# A nanobody against a Flavobacteriales RNA-binding protein

Our target was an RNA-binding protein from Flavobacteriales, possibly just one domain of it. The site was a mostly helical surface, mixing hydrophobic side chains with polar and charged ones.

Here is the target: MQSGMDGINVKEAWQNLMGNGVNSYTRNVVLKGNTLYVELTSSVLREELSHGKSKIITMINEELRRDVVKDVVLR

And here is the starting nanobody: EVQLQASGGGLVQAGGSLRLSCAASRSILRFLDVGWYRQAPGKQRELVASITSDGSTNYPDSVKGRFAISRDNAENTVYLQMNSLKPEDTAVYYCNTFGGVLLDFWGQGTQVTVSS

Predicted starting complex, target first:
């Protein structure tokens, strides 16, 4: 149940942290193991967010108050 | 990393105008909701204009009709046009994103001083 809760909590953290603009270009958010997979509908947004993966990891984990995410894959 | 930099402040007479700029270091700004905030000494920081990524704007009554926020995605910049300035508009003005995705830092801001 903990890992299933993590998947739900990570999706909510993404939605809360990214704001309306980024969320409107977010197709899917899935946590597999400790890797967060985010499907984006804009190649420009994907490219720009790829420069901030470490900040995304930190922000998500701080929102969750646990070190759940260790890597982010933007696709 | 992405940085938002506010600029364009200065000293202006009441009734005058200024245009503030909020520039991002990377091409991400067009995907962000952006707000202009101000803080006078001893006061709480307050939102004075917001613009969503799709261009919707909102203003508190204290500045509605006098302030206009706009975005220029080609220049990766958000502007605040301030008209009919009043001494009570004197404050340090800041820009920041909603949601905090890439920025969580308010920076130095830009001082606007309106003399009577």

Every structure and binding effect you will meet was computed, and none was measured. Numbering runs sequentially along each chain, without an antibody scheme. Each round made substitutions in the template, the best nanobody so far. The first template had no reliable modelled placement on the target.

## The CDR1 and CDR3 loops

In round one, leucine in place of Arg26 in CDR1 and aspartate in place of Leu102 in CDR3, compared with the template, were predicted to reduce affinity. Neither design docked convincingly, so there were no contacts to explain why.

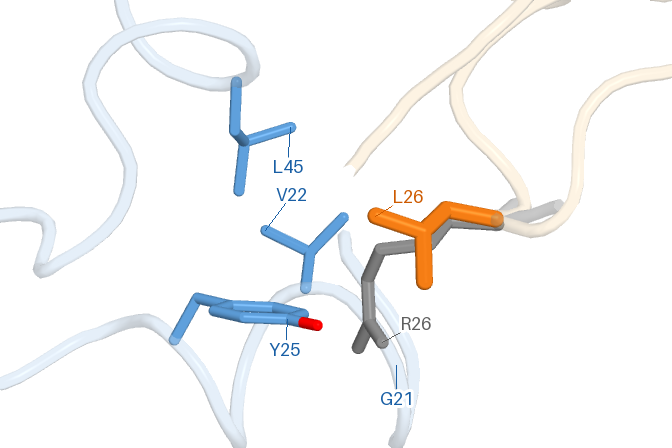
Leucine in place of Arg26 near target Gly21, Val22, Tyr25 and Leu45, with the old binder overlaid on the new pose, the old side chain gray, the new one orange and the target blue. Dashes in these pictures mark polar contacts in a single prediction; a bond that most other predictions lack is treated as absent in the text.

Consider round two, leucine in place of Asp33 in CDR1 and lysine in place of Leu102, which worsened predicted binding. The placement was still uncertain. Both rounds had put a charge at 102, but each carried another substitution, so the charge could not be blamed alone.

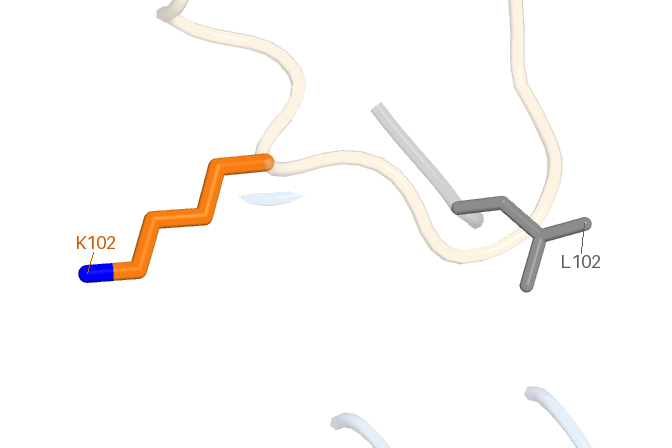
Lysine in place of Leu102, old binder overlaid, with no target residue close enough to draw.

Think of round three, tyrosine in place of Leu102, as a large upgrade to predicted binding. A credible complex appeared, with Tyr102 nestled against the target's Leu17, Met18, Leu49, Lys55 and Ile56. It also made a backbone-to-backbone hydrogen bond with Leu17 and a hydrogen bond to Lys55 that involved the backbone. The broad ring probably covered this largely hydrophobic patch better than leucine could. This became the template.

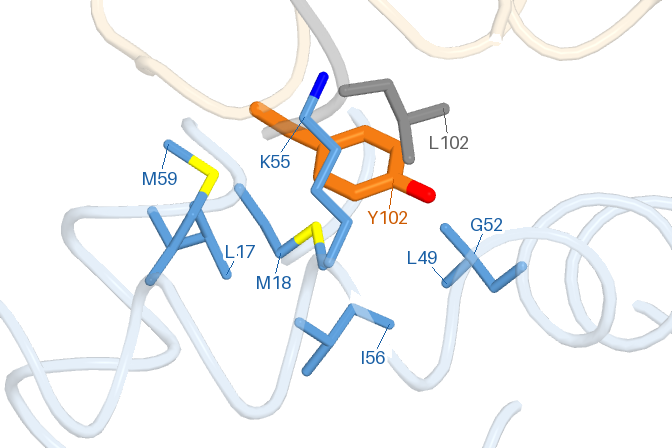
Tyrosine in place of Leu102 among target Leu17, Met18, Leu49, Lys55 and Ile56.

## Around the target's Leu17, Glu48 and Lys55

In round four, histidine in place of Ile28 in CDR1 and methionine in place of Val101 in CDR3 were predicted to reduce affinity sharply. Ile28 had rested on the target's Glu48 and Leu49. Val101 had touched target Leu17 and Met59, with a backbone hydrogen bond to Leu17. The variant had no dependable pose, and either substitution could have been responsible.

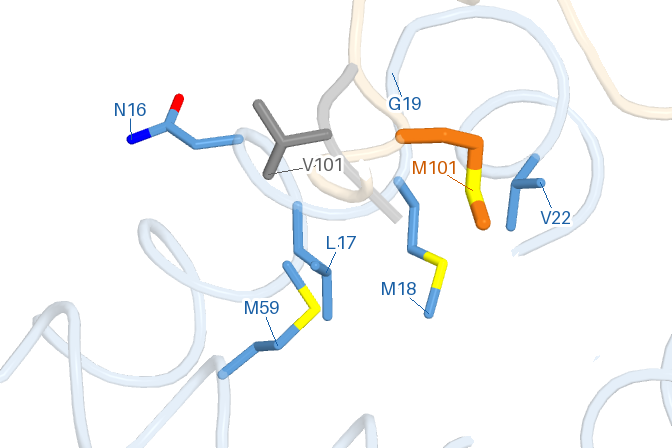
Methionine in place of Val101, overlaid on the earlier pose near target Leu17 and Met59.

Consider round five, threonine in place of Gly99 in CDR3, which made predicted binding much worse. Glycine had only grazed the target's Asn16 and Gly19, yet without it the placement became unreliable. Perhaps the loop needed glycine's flexibility, or had no room for a side chain.

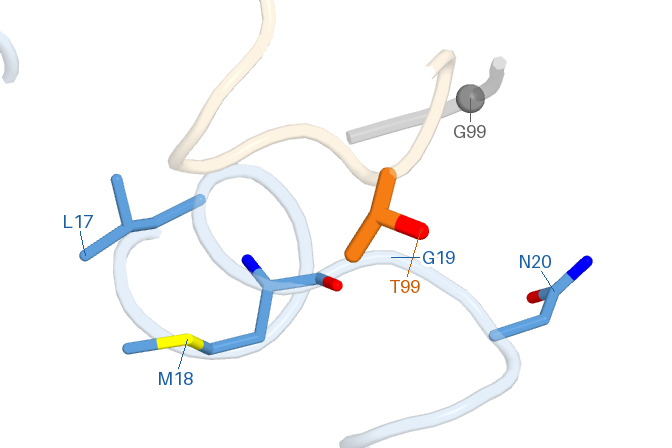
Threonine in place of Gly99, overlaid on the earlier pose near target Leu17 through Asn20.

Think of round six, valine in place of Ile28, as a large downgrade to predicted binding. Removing one carbon was enough to leave the docking uncertain. Isoleucine's extra reach toward target Glu48 and Leu49 apparently mattered.

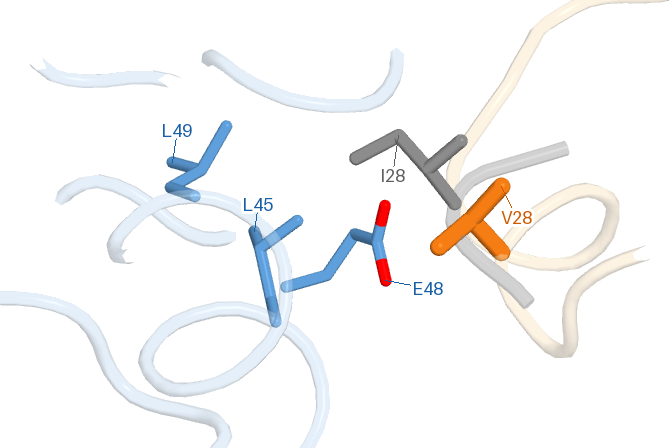
Valine in place of Ile28 beside target Leu45, Glu48 and Leu49.

In round seven, glutamate in place of Leu103 in CDR3 was predicted to reduce affinity greatly. Leucine had just brushed the target's Lys55, so you might have expected an acid to pair with it. Instead no trustworthy complex formed, which that light contact did not explain.

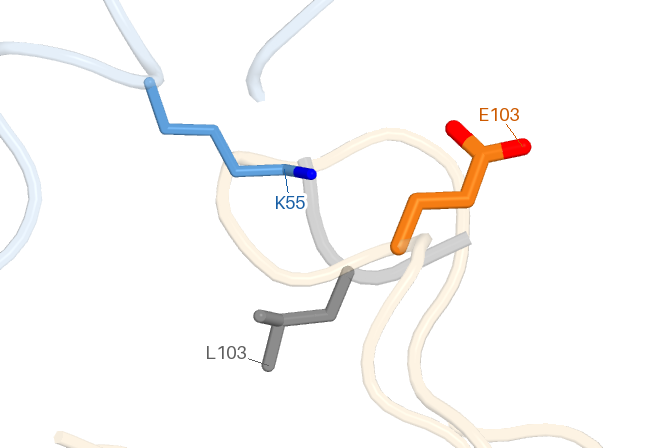
Glutamate in place of Leu103 near target Lys55.

Consider round eight, methionine in place of Val101 by itself, which badly worsened predicted binding. The pose again became doubtful, so this half of round four was damaging even alone. Valine branches right beside the backbone, and long, flexible methionine may have been worse at holding the loop against target Leu17.

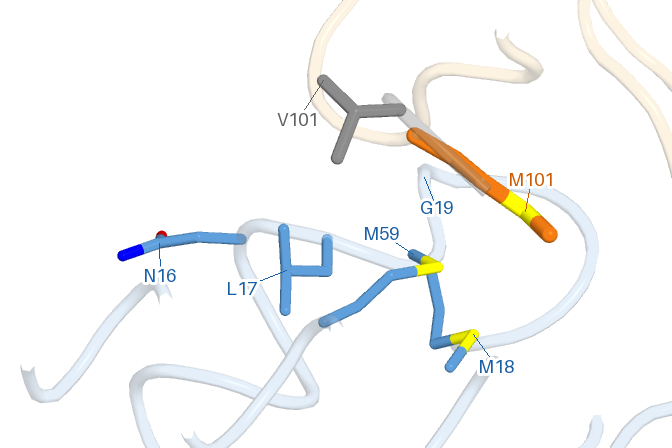
Methionine in place of Val101 near target Asn16, Leu17 and Met59.

Think of round nine, threonine in place of Val101 and tyrosine in place of Phe105 in CDR3, as an upgrade to predicted binding. Threonine kept the backbone bond to target Leu17 but gave up valine's packing on Leu17 and Met59. Neither ring at 105 touched the target consistently. Elsewhere, the binder's Ser27 switched its hydrogen bond with target Glu48 to one involving the backbone. These contacts did not explain the gain or single out either substitution, and both entered the template.

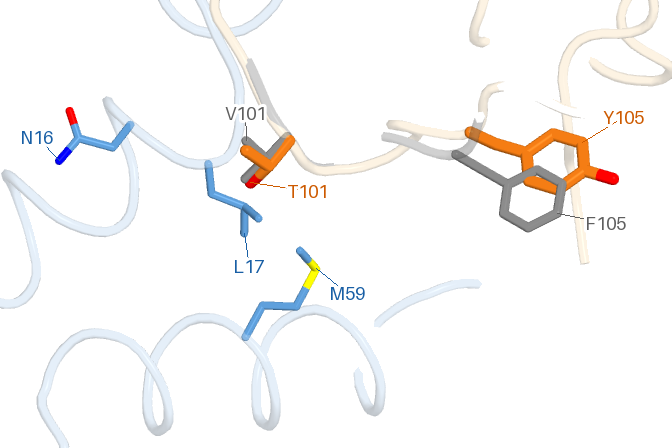
Threonine in place of Val101 and tyrosine in place of Phe105, with target Asn16, Leu17 and Met59.

## CDR2 and the target's Asn20 to Tyr25

In round ten, phenylalanine in place of Ser53 in CDR2 was predicted to enhance affinity. Serine had scarcely reached the target's Gly21, whereas the ring lay across Asn20, Gly21, Ser24 and Tyr25. A glycine in a helix leaves a shallow surface that can suit a flat ring. That added contact seemed to outweigh losing the backbone bond between binder Ser27 and target Glu48, and Phe53 joined the template.

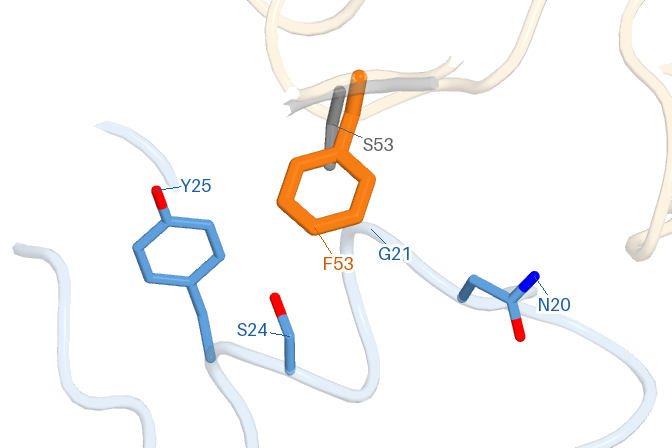
Phenylalanine in place of Ser53 against target Asn20, Gly21, Ser24 and Tyr25.

Consider round eleven, tyrosine in place of Phe53, which left predicted binding about the same. It kept the packing and added a hydrogen bond to target Ser24. Such a bond may merely replace one with water, so the ring was probably what counted. The template kept phenylalanine.

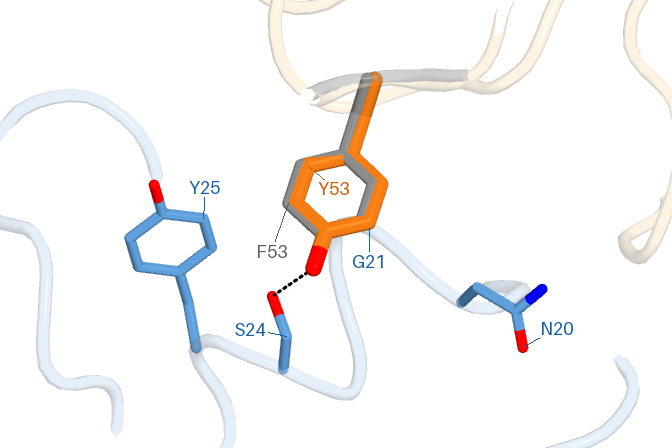
Tyrosine in place of Phe53 against target Asn20, Gly21, Ser24 and Tyr25.

## The target's Leu17 and Leu45 surfaces

Think of round twelve, phenylalanine in place of Gly100 in CDR3, as a large downgrade to predicted binding. Glycine had skimmed the target's Asn16 through Gly19. Phenylalanine pressed on target Met18, Leu49 and Met59 and made its own backbone bond to Leu17. But the binder's Thr101 and Tyr102 lost their backbone bonds to Leu17, and its Glu1 lost a salt bridge with target Lys55. The new ring seems to have displaced the loop.

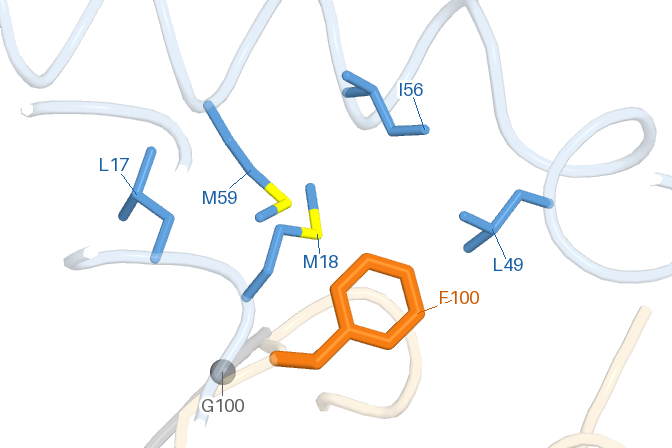
Phenylalanine in place of Gly100 near target Leu17, Met18, Leu49 and Met59, old binder overlaid.

In round thirteen, isoleucine in place of Thr101 was predicted to roughly preserve affinity, and threonine stayed. Isoleucine held the backbone bond to target Leu17 and restored packing on Leu17 and Met59, to no clear benefit. Valine, threonine and isoleucine all branch at the beta carbon, unlike methionine, so shape probably mattered more here than hydrophobicity.

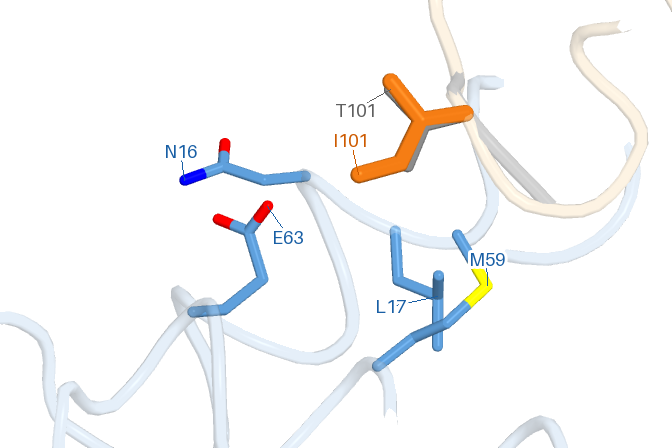
Isoleucine in place of Thr101 near target Asn16, Leu17, Met59 and Glu63.

Consider round fourteen, proline in place of Phe31 in CDR1 and isoleucine in place of Leu103, which greatly worsened predicted binding. No convincing pose remained. Phe31 had sat against the target's Tyr25, Ser42, Val44 and Leu45, with a backbone hydrogen bond to Val22. Proline lacks both the aromatic ring and a backbone NH, making it a plausible cause, though the substitution near target Lys55 could also have contributed.

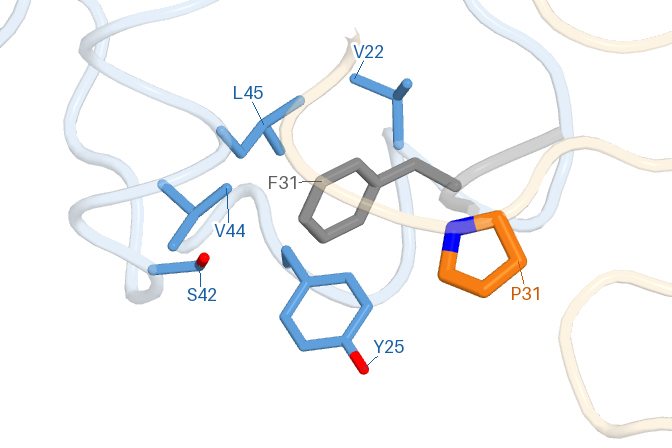
Proline in place of Phe31, overlaid on the earlier pose near target Val22, Tyr25, Ser42, Val44 and Leu45.

Think of round fifteen, leucine in place of Tyr102, as a steep downgrade to predicted binding. This reversal of round three kept the hydrogen bonds to target Leu17 and Lys55, but the packing shrank to target Met18 alone. That pointed to the ring's wide coverage as the source of its value.

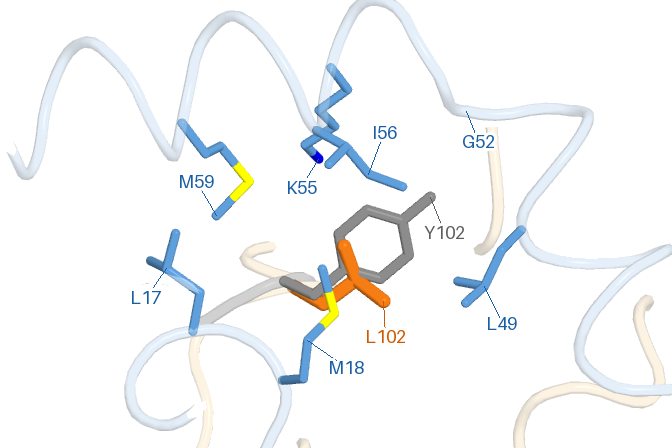
Leucine in place of Tyr102 among target Leu17, Met18, Leu49, Lys55 and Ile56.

In round sixteen, serine in place of Phe31 was predicted to reduce affinity substantially. Serine retained the backbone bond to target Val22 and the contact with Tyr25, but lost Ser42, Val44 and Leu45. Binder Ile28 picked up target Leu45, while binder Ser27 stopped packing on target Glu48. Here too, a backbone bond apparently could not make up for a missing ring.

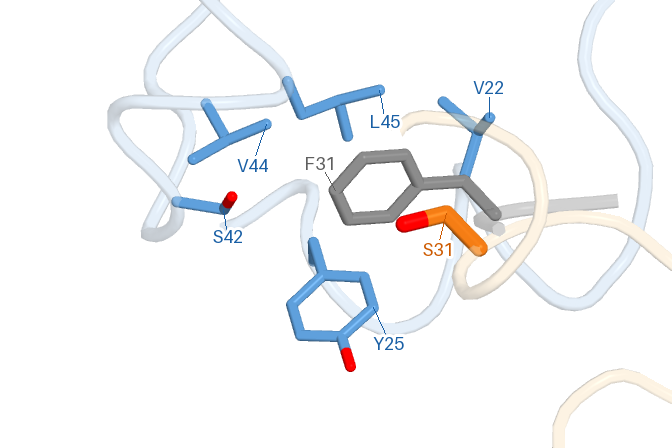
Serine in place of Phe31 near target Val22, Tyr25, Ser42, Val44 and Leu45.

Consider round seventeen, leucine in place of Gly99, which made predicted binding far worse. Leucine reached target Met18, and binder Ser27 gained a hydrogen bond to target Glu48 while losing its packing there. The binder also lost Glu1's salt bridge with target Lys55 and Phe53's contact with target Tyr25. As with threonine, a side chain at 99 seemed to unsettle the whole arrangement.

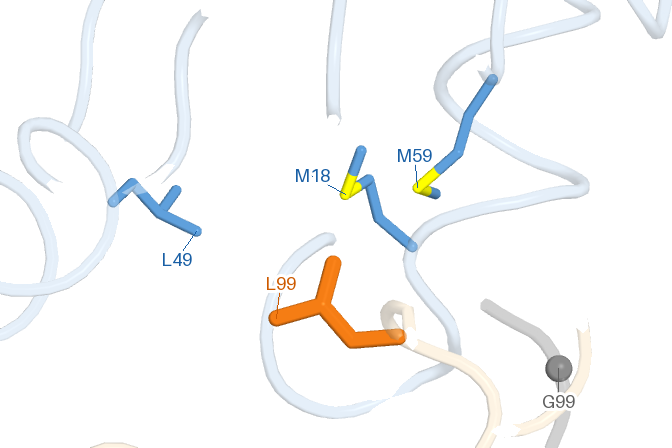
Leucine in place of Gly99 near target Met18, Leu49 and Met59, old binder overlaid.

## The interface as a whole

The best design came from round ten, carrying Phe53, Thr101, Tyr102 and Tyr105. It was predicted to bind far better than the start, with moderate confidence in the modelled interface.

Its sequence was: EVQLQASGGGLVQAGGSLRLSCAASRSILRFLDVGWYRQAPGKQRELVASITFDGSTNYPDSVKGRFAISRDNAENTVYLQMNSLKPEDTAVYYCNTFGGTYLDYWGQGTQVTVSS

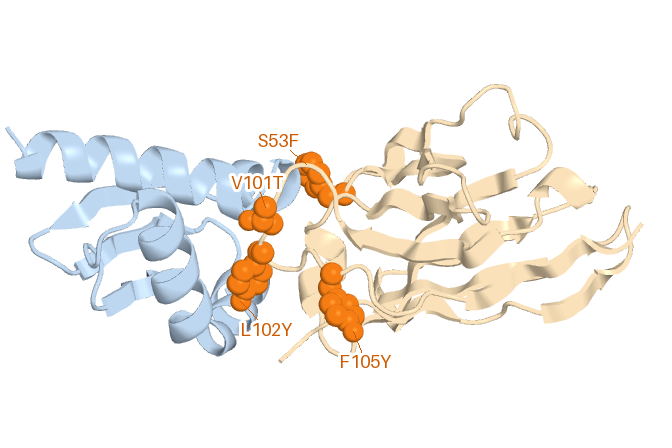
The final complex, with the target pale blue, the binder pale orange and side chains that differ from the start as orange spheres.

So what did this target want? The predictions favored aromatic rings on separate patches: Tyr102 against target Leu17, Met18, Leu49, Lys55 and Ile56; Phe31 against target Tyr25, Ser42, Val44 and Leu45; and phenylalanine or tyrosine at 53 over target Gly21. They favored isoleucine at 28 and a beta-branched residue at 101, with the backbones of 101 and 102 bonded to target Leu17. The binder's Glu1 and Arg26 formed salt bridges with target Lys55 and Glu48, respectively, though neither was tested alone.

The predictions went against replacing Gly99 or Gly100, shrinking the side chains at 28, 31 or 102, and putting methionine at 101 or glutamate at 103. Added packing helped where the existing contacts largely survived, and was a poor trade where it displaced them.